The target was a transglycosylase SLT domain-containing protein.

Target sequence: MGITPAYGYNPNIESYKLYAHMKLLNDKQYRCLVTLWNLESKWNPKADNPKSSAYGIPQLLNMSETNPYKQIDLGIKYITYHKIYKGDMCKALERHKKVGHY

Starting binder: DDLSPEELAELKREMLKLLKEMKRRARRRLAAGAKLVVGKGSPYYFTDAEIDEAIAEVLPDASEKIRRRVRRLVRLKQRRAIASPAWPEALENV

The two are predicted to dock like this:
């Protein structure tokens, strides 16, 4: 199946989501993370915000990592060790819905 | 079988151990000459018996509750994804 790339679309998104699912194991957390990173980057590991240092699938500031799976690990780690979210992907999504970032 | 936050953390650690063992075994199959194909012929495909053996080998300290959940989840994910190149790709990156 040929999928035409647009703005850095990556056809391996199925494998990125499967990887994230295996790391989270909780379906509700997984669904929240999928929604969040669709809003942030459409799961494109090459997503580059021209107005900030946000980069990659999780759109973390100052991210230099280019490997999609390591980006996923870093994004999950950021939410996991965040003082407010404390590993709750749905709290990160709620923040994004309120203020446009997490 | 509701999991406490501590049990969920244990599940994640034990699942990662199993996934890494499956990656190691798939890499050994490739080194022995297996061909990378999708489906049940894939070196990344593991039968129920192979999954059970790997769980017994690498999760000896996990509770029965956690071993049952790991077994169920990996079997389900493999069944759903084995016909896709996403399964080998995801396993290779654990």
């Amino acid at each position: 199946m040929g999928i035409t790339p647009a703005y850095g679309y990556n056809p391996n998104i199925e494998s990125y989501k499967l990887y994230a699912h295996m790391k989270l194991l909780n379906d509700k957390q997984y669904r929240c993370l999928v929604t969040l990173w669709n809003l942030e980057s459409k799961w494109n590991p090459k997503a580059d915000n021209p107005k900030s240092s946000a980069y990659g699938i999780p759109q973390l500031l100052n991210m230099s990592e280019t490997n999609p799976y390591k980006q996923i690990d870093l994004g999950i780690k950021y939410i996991t060790y965040h003082k407010i979210y404390k590993g709750d992907m749905c709290k990160a999504l709620e923040r994004h819905k309120k203020v446009g970032h997490y | 079988d509701d999991l406490s936050p501590e049990e969920l953390a244990e599940l994640k650690r034990e699942m990662l151990k199993l996934l890494k063992e499956m990656k190691r075994r798939a890499r050994r199959r490739l080194a022995a000459g297996a061909k990378l194909v999708v489906g049940k012929g894939s070196p990344y495909y593991f039968t129920d018996a192979e999954i059970d053996e790997a769980i017994a080998e690498v999760l000896p300290d996990a509770s029965e509750k956690i071993r049952r959940r790991v077994r169920r989840l990996v079997r389900l994910k493999q069944r759903r994804a084995i016909a896709s190149p996403a399964w080998p790709e995801a396993l290779e990156n654990v």

All structures and binding changes described here were computed, not measured.

The first step made L11H and A86S in the starting binder, the initial incumbent, or best design so far. L11, in helix 1, lay against target L25, and A86, in helix 4, against target E14 and S15. In this binder, the pair sharply reduced predicted binding and was discarded. No reliable pose emerged. Both side chains became more polar, but neither could be blamed individually.

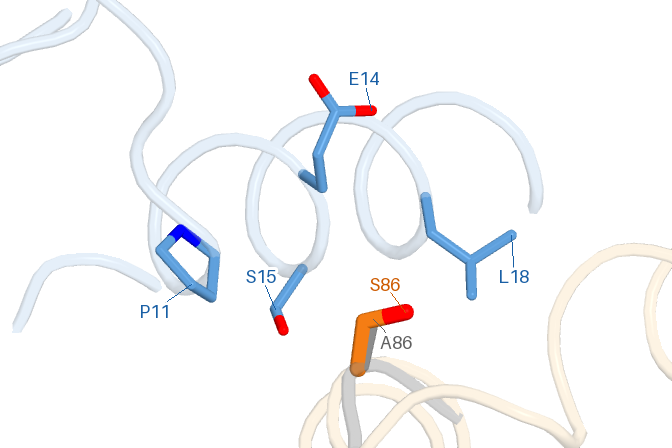
A86S beside target P11, E14, S15 and L18, with the old side chain gray, the new one orange and target residues blue. Here and below, any dashes link polar atoms that lie close in one sampled model; the text follows the consensus of the predictions, so the two can differ.

The next step combined L11I, at the same contact with target L25, and E89P. In helix 4, E89 touched target S15 and Y69 and hydrogen-bonded to the latter. The modelled interaction lost much of its strength against the incumbent, and the pose became uncertain. Proline cannot make that bond and tends to disrupt helices, so it was the likelier cause, though it was not tested alone.

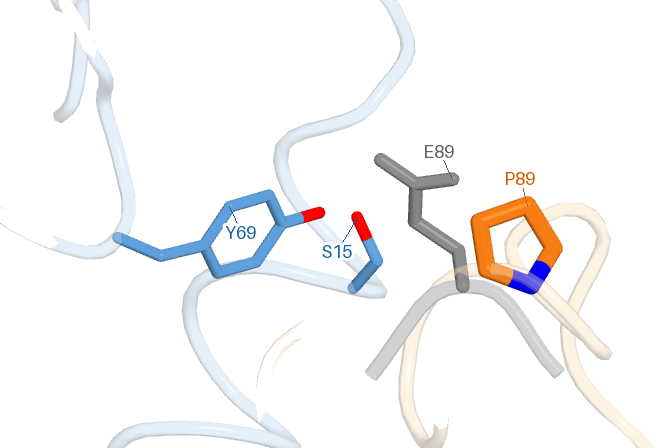
E89P overlaid on the incumbent's pose, with target S15 and Y69.

K12I replaced a helix 1 lysine that rested on target L24 and L25. Binding dropped steeply, per the model, which could not place the binder with confidence. Isoleucine might seem suited to two leucines, but the site may have favored lysine's flexible chain and charged tip.

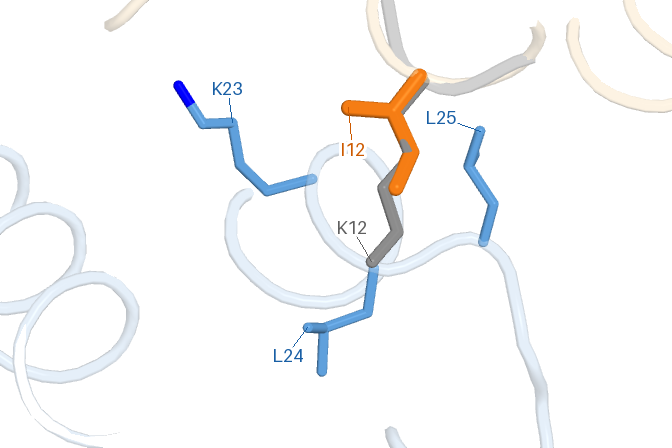
K12I overlaid on the incumbent's pose, with target K23, L24 and L25.

A86L and A90R changed two helix 4 alanines, the first against target E14 and S15, the second against target L18 and Y19. Following these mutations, the target was predicted to be bound far worse than by the incumbent. There was no dependable pose. This helix probably lay too close to the target to accommodate one or both larger side chains.

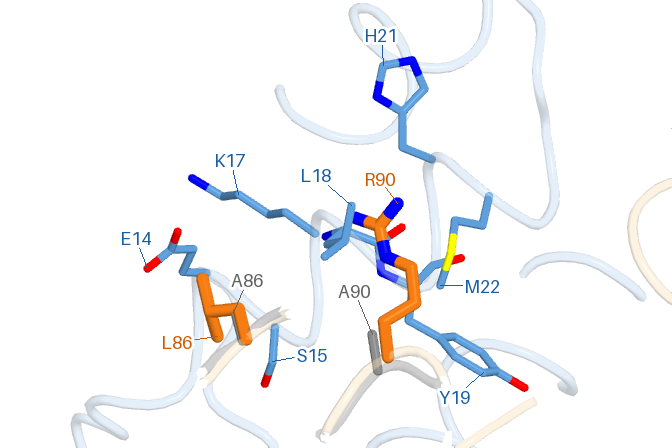
A86L and A90R overlaid on the incumbent's pose, with target E14, S15, L18 and Y19 among the residues drawn.

S84P altered the loop before helix 4, where the serine hydrogen-bonded to target E14. The mutation greatly reduced predicted binding. Proline made no consistent contact, and binder K77 left target M22, although binder W87 reached target L18 and M22. Losing the hydroxyl and stiffening the loop presumably outweighed that gain.

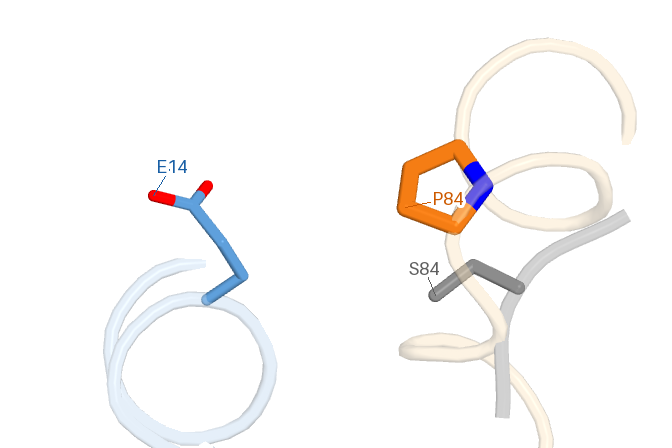
S84P with target E14.

K77Q and A81V came together in helix 3. K77 hydrogen-bonded to target H21 and touched M22, while A81 only grazed target L18. The variant's computed interaction lost strength against the incumbent. Glutamine kept the hydrogen bond and lay against target L18 and H21. Valine and binder W87 also met L18, and binder P85 met target P11. These added contacts did not explain the decline.

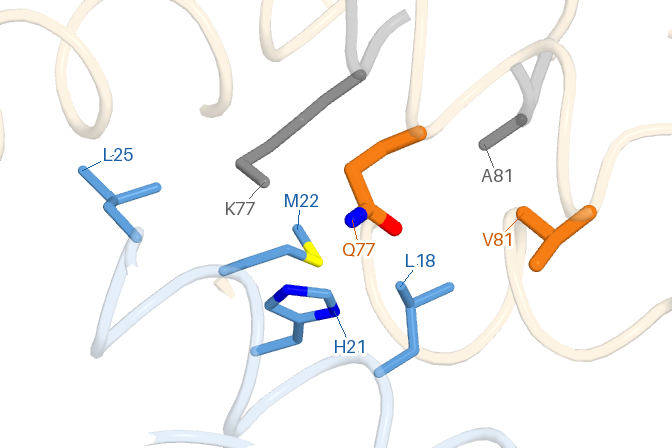
K77Q and A81V with target L18, H21, M22 and L25.

A81V, at the edge of target L18, was then paired with S84R, at the hydrogen bond to target E14. Modelled binding fell heavily, leaving no trustworthy pose. Arginine can pair with glutamate, but may have been too long for a spacing that suited serine. The valine's share was unresolved.

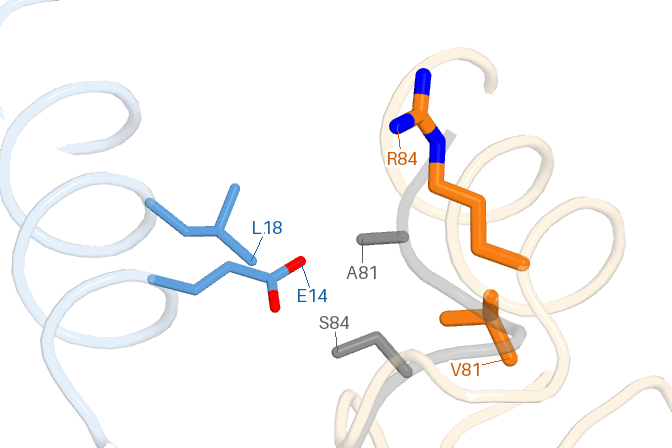
A81V and S84R overlaid on the incumbent's pose, with target E14 and L18.

L91Y changed a helix 4 leucine that scarcely reached target M22. The target was expected to be bound much worse than by the incumbent, still the starting design. The pose was uncertain. With so little direct contact at stake, the ring may have upset the binder's own packing.

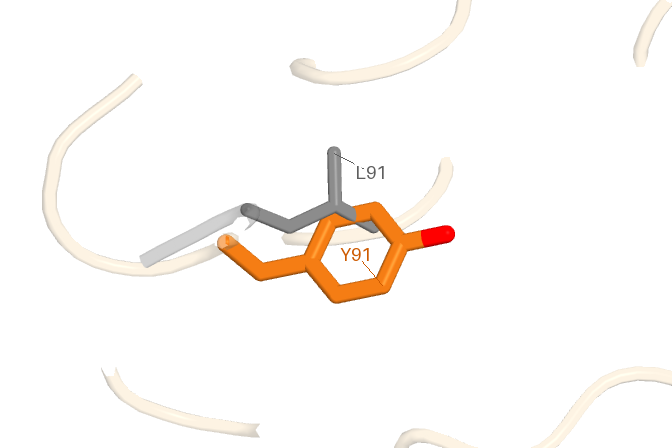
L91Y, with no target residue close enough to be drawn.

A81Y was tried alone at the helix 3 alanine that brushed target L18. In this binder, it boosted predicted binding, and the variant became the incumbent. Tyrosine lay against target E14 and L18, while binder K77 lost its contact with target M22. The ring probably filled space that alanine had left open, covering the leucine and the nonpolar stem of the glutamate.

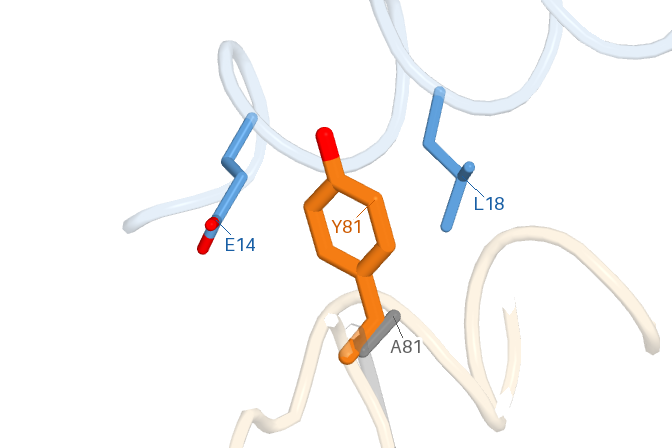
A81Y with target E14 and L18.

S84N returned to the loop serine bonded to target E14. The predicted interaction was far weaker than the new incumbent's. Asparagine hardly reached E14, and the pose shifted. Binder Y81 left E14 and hydrogen-bonded to target H21, and binder K12 left target L24. New contacts from binder K77 to target M22 and binder W87 to target L18 did not compensate. Polarity alone seemed insufficient here without serine's short reach.

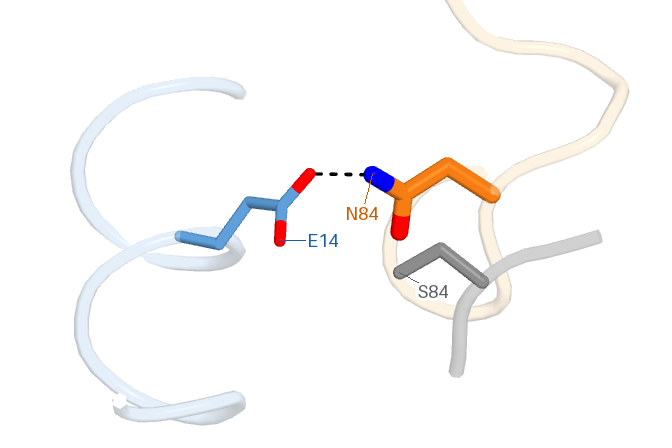
S84N with target E14.

E89D shortened the glutamate that touched target S15 and hydrogen-bonded to Y69. Binding dropped, per the model. Aspartate kept the S15 contact but lost Y69 altogether. Since the charge was unchanged, the acid probably needed glutamate's extra carbon to reach the tyrosine.

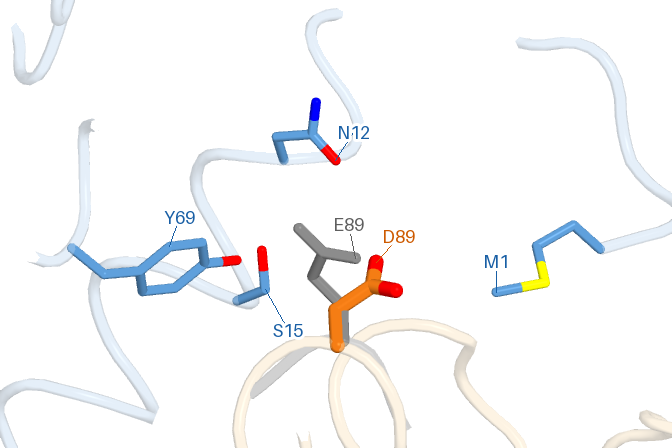
E89D with target M1, N12, S15 and Y69.

K77Q was next made by itself, at a lysine that now touched and hydrogen-bonded to target H21. Following this mutation, the target was predicted to be bound far worse than by the incumbent. Glutamine preserved both interactions, and binder W87 gained target L18, so the contacts offered no explanation. The lost positive charge may have mattered.

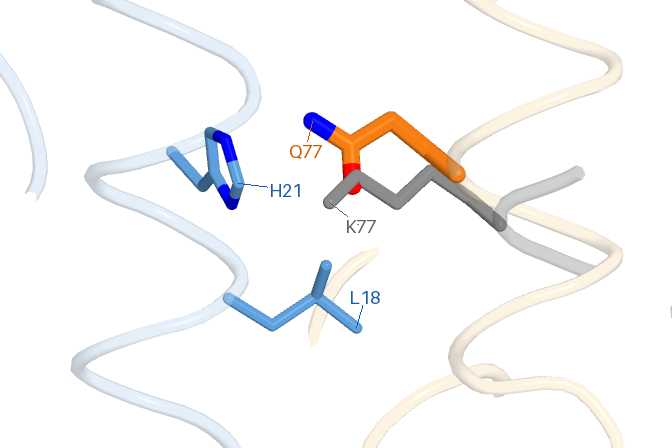
K77Q with target L18 and H21.

K12W and L73F were made together. K12 rested on target L24 and L25, while L73, in helix 3, only skimmed L25. The pair strongly reduced computed binding. Tryptophan kept L25 alone, whereas phenylalanine spread over target H21, M22 and L25. Binder K77 also gained target L18, and binder A90 gained M22. The earlier K12I result cast suspicion on the tryptophan, but the two effects were not separated.

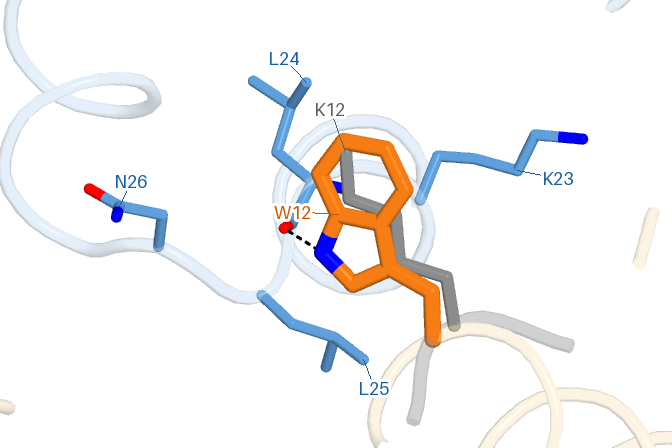
K12W with target K23, L24, L25 and N26.

A90E and N93K changed neighboring turns of helix 4, where A90 met target L18 and Y19, and N93 met target Y19 and Y69. The modelled interaction lost a great deal of strength against the incumbent, and no convincing pose remained. Long, charged side chains plausibly suited this close, largely nonpolar patch poorly, though either could have been responsible.

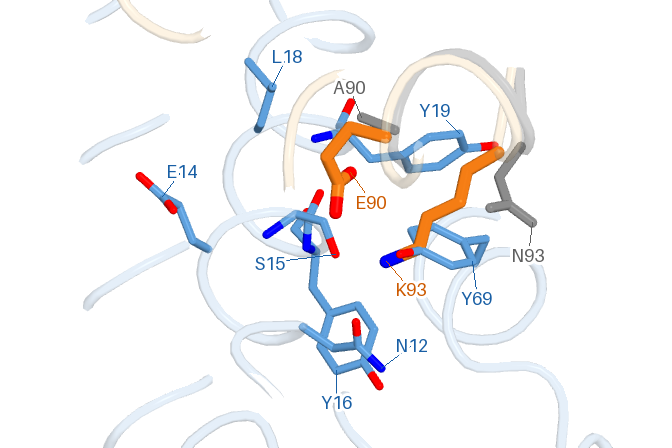
A90E and N93K overlaid on the incumbent's pose, with target L18, Y19 and Y69 among the residues drawn.

L19A trimmed the helix 1 leucine that lay against target M22. Predicted binding plunged, and the binder could not be placed reliably. Alanine was probably too short to cover the methionine, and may also have loosened the binder's fold.

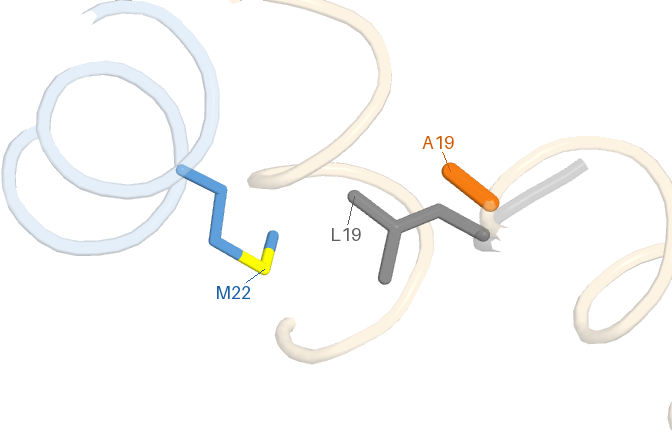
L19A overlaid on the incumbent's pose, with target M22.

L73Y changed only the helix 3 leucine at the fringe of target L25. Following it, the target was predicted to be bound better than by the incumbent, and the mutation was kept alongside A81Y. Tyrosine covered target H21, M22 and L25 and hydrogen-bonded to H21 and the M22 backbone. Binder W87 and A90 also gained M22, while binder K77 gave up its bond to H21. The gain likely came from a ring that filled the site and a hydroxyl that found polar partners.

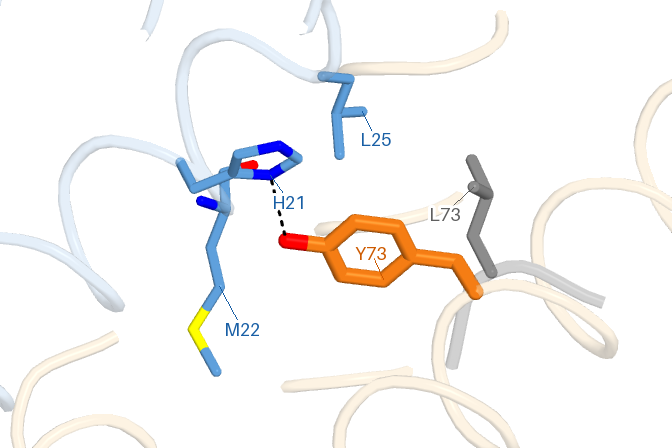
L73Y with target H21, M22 and L25.

Y44N altered a binder loop residue with no consistent target contact, and K77R the lysine lying against target H21. Together they greatly reduced predicted binding. Asparagine stayed off the interface, arginine met target L18, and the pose shifted. Binder R72 formed a salt bridge and Y73 a hydrogen bond with target D27, and binder L76 reached H21. However, Y73 lost both earlier hydrogen bonds, and binder K12 left target L24. Displacing Y73 may have been the main cost, whichever mutation caused it.

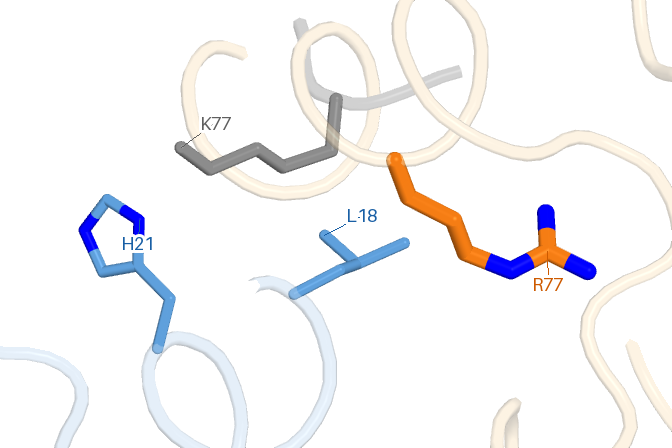
K77R with target L18 and H21.

E89K and L91Y changed the glutamate touching target S15 and bonded to Y69, and the leucine just within reach of target M22. The computed interaction fell far below the incumbent's in strength. Lysine kept S15 and hydrogen-bonded to target N12 instead of Y69, while tyrosine made no lasting contact. Binder W87 gained target L18, and binder V94 lost target Y19. L91Y alone and the loss of Y69 had each accompanied earlier declines, so both mutations may have contributed.

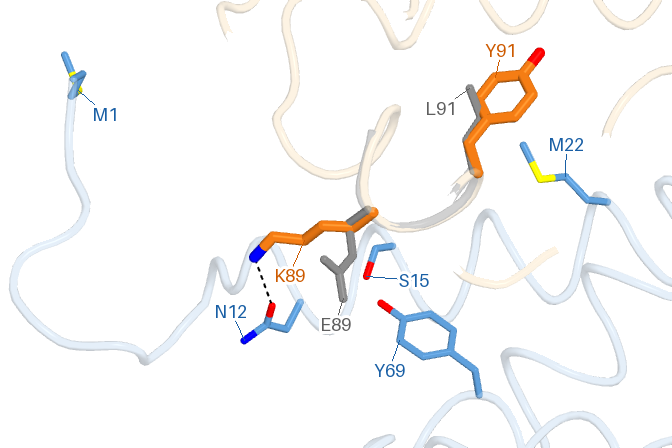
E89K and L91Y with target M1, N12, S15, M22 and Y69.

L8Y and L11E were combined in helix 1, where L8 lightly brushed target L24 and L25, and L11 lay against L25. Binding rose, per the model, and both mutations were retained. Tyrosine lay against target L24 and N26 and hydrogen-bonded to the L24 backbone, while binder K12 lost L24. Glutamate still touched L25, presumably through its nonpolar stem. The tyrosine's contacts offered a plausible explanation, but neither mutation was isolated.

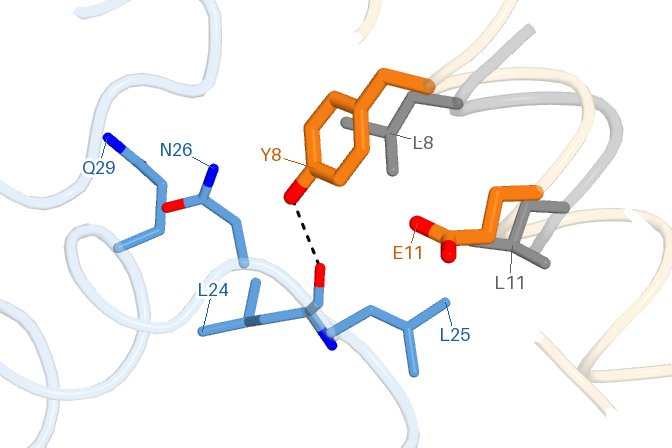
L8Y and L11E with target L24, L25, N26 and Q29.

That variant, carrying L8Y, L11E, L73Y and A81Y, was the best overall, with a confidently modelled interface and far better predicted binding than the start.

Final binder: DDLSPEEYAEEKREMLKLLKEMKRRARRRLAAGAKLVVGKGSPYYFTDAEIDEAIAEVLPDASEKIRRRVRRYVRLKQRRYIASPAWPEALENV

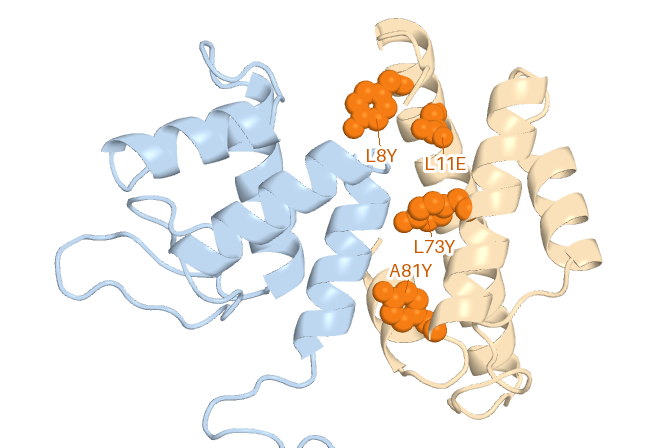
The final complex, with the target pale blue, the binder pale orange and side chains that differ from the start as orange spheres.

The predictions favored covering the target's helical face from E14 to M22 and continuing over L24, L25 and N26. Tyrosine suited binder positions that had only just reached this surface: 81 over target E14 and L18, 73 over H21, M22 and L25, and, less certainly, 8 at L24 and N26. At 73 and 8 it also hydrogen-bonded to the target's backbone. The same substitution was disfavored at binder position 91.

Among the residues tried, the predictions preferred the binder's short hydroxyl at S84 for target E14, its full-length acid at E89 for target Y69, its nonpolar L19 for target M22, and lysines at 12 and 77. Binder M15 and W87 supplied further nonpolar cover, while position 11 tolerated glutamate alongside Y8. Paired mutations suggested keeping binder A86 and A90 small and leaving N93 in place. The predictions argued against proline in or just before helix 4, against bulk or added charge where that helix lay closest, and against trusting extra contacts that came with a shifted pose and lost hydrogen bonds.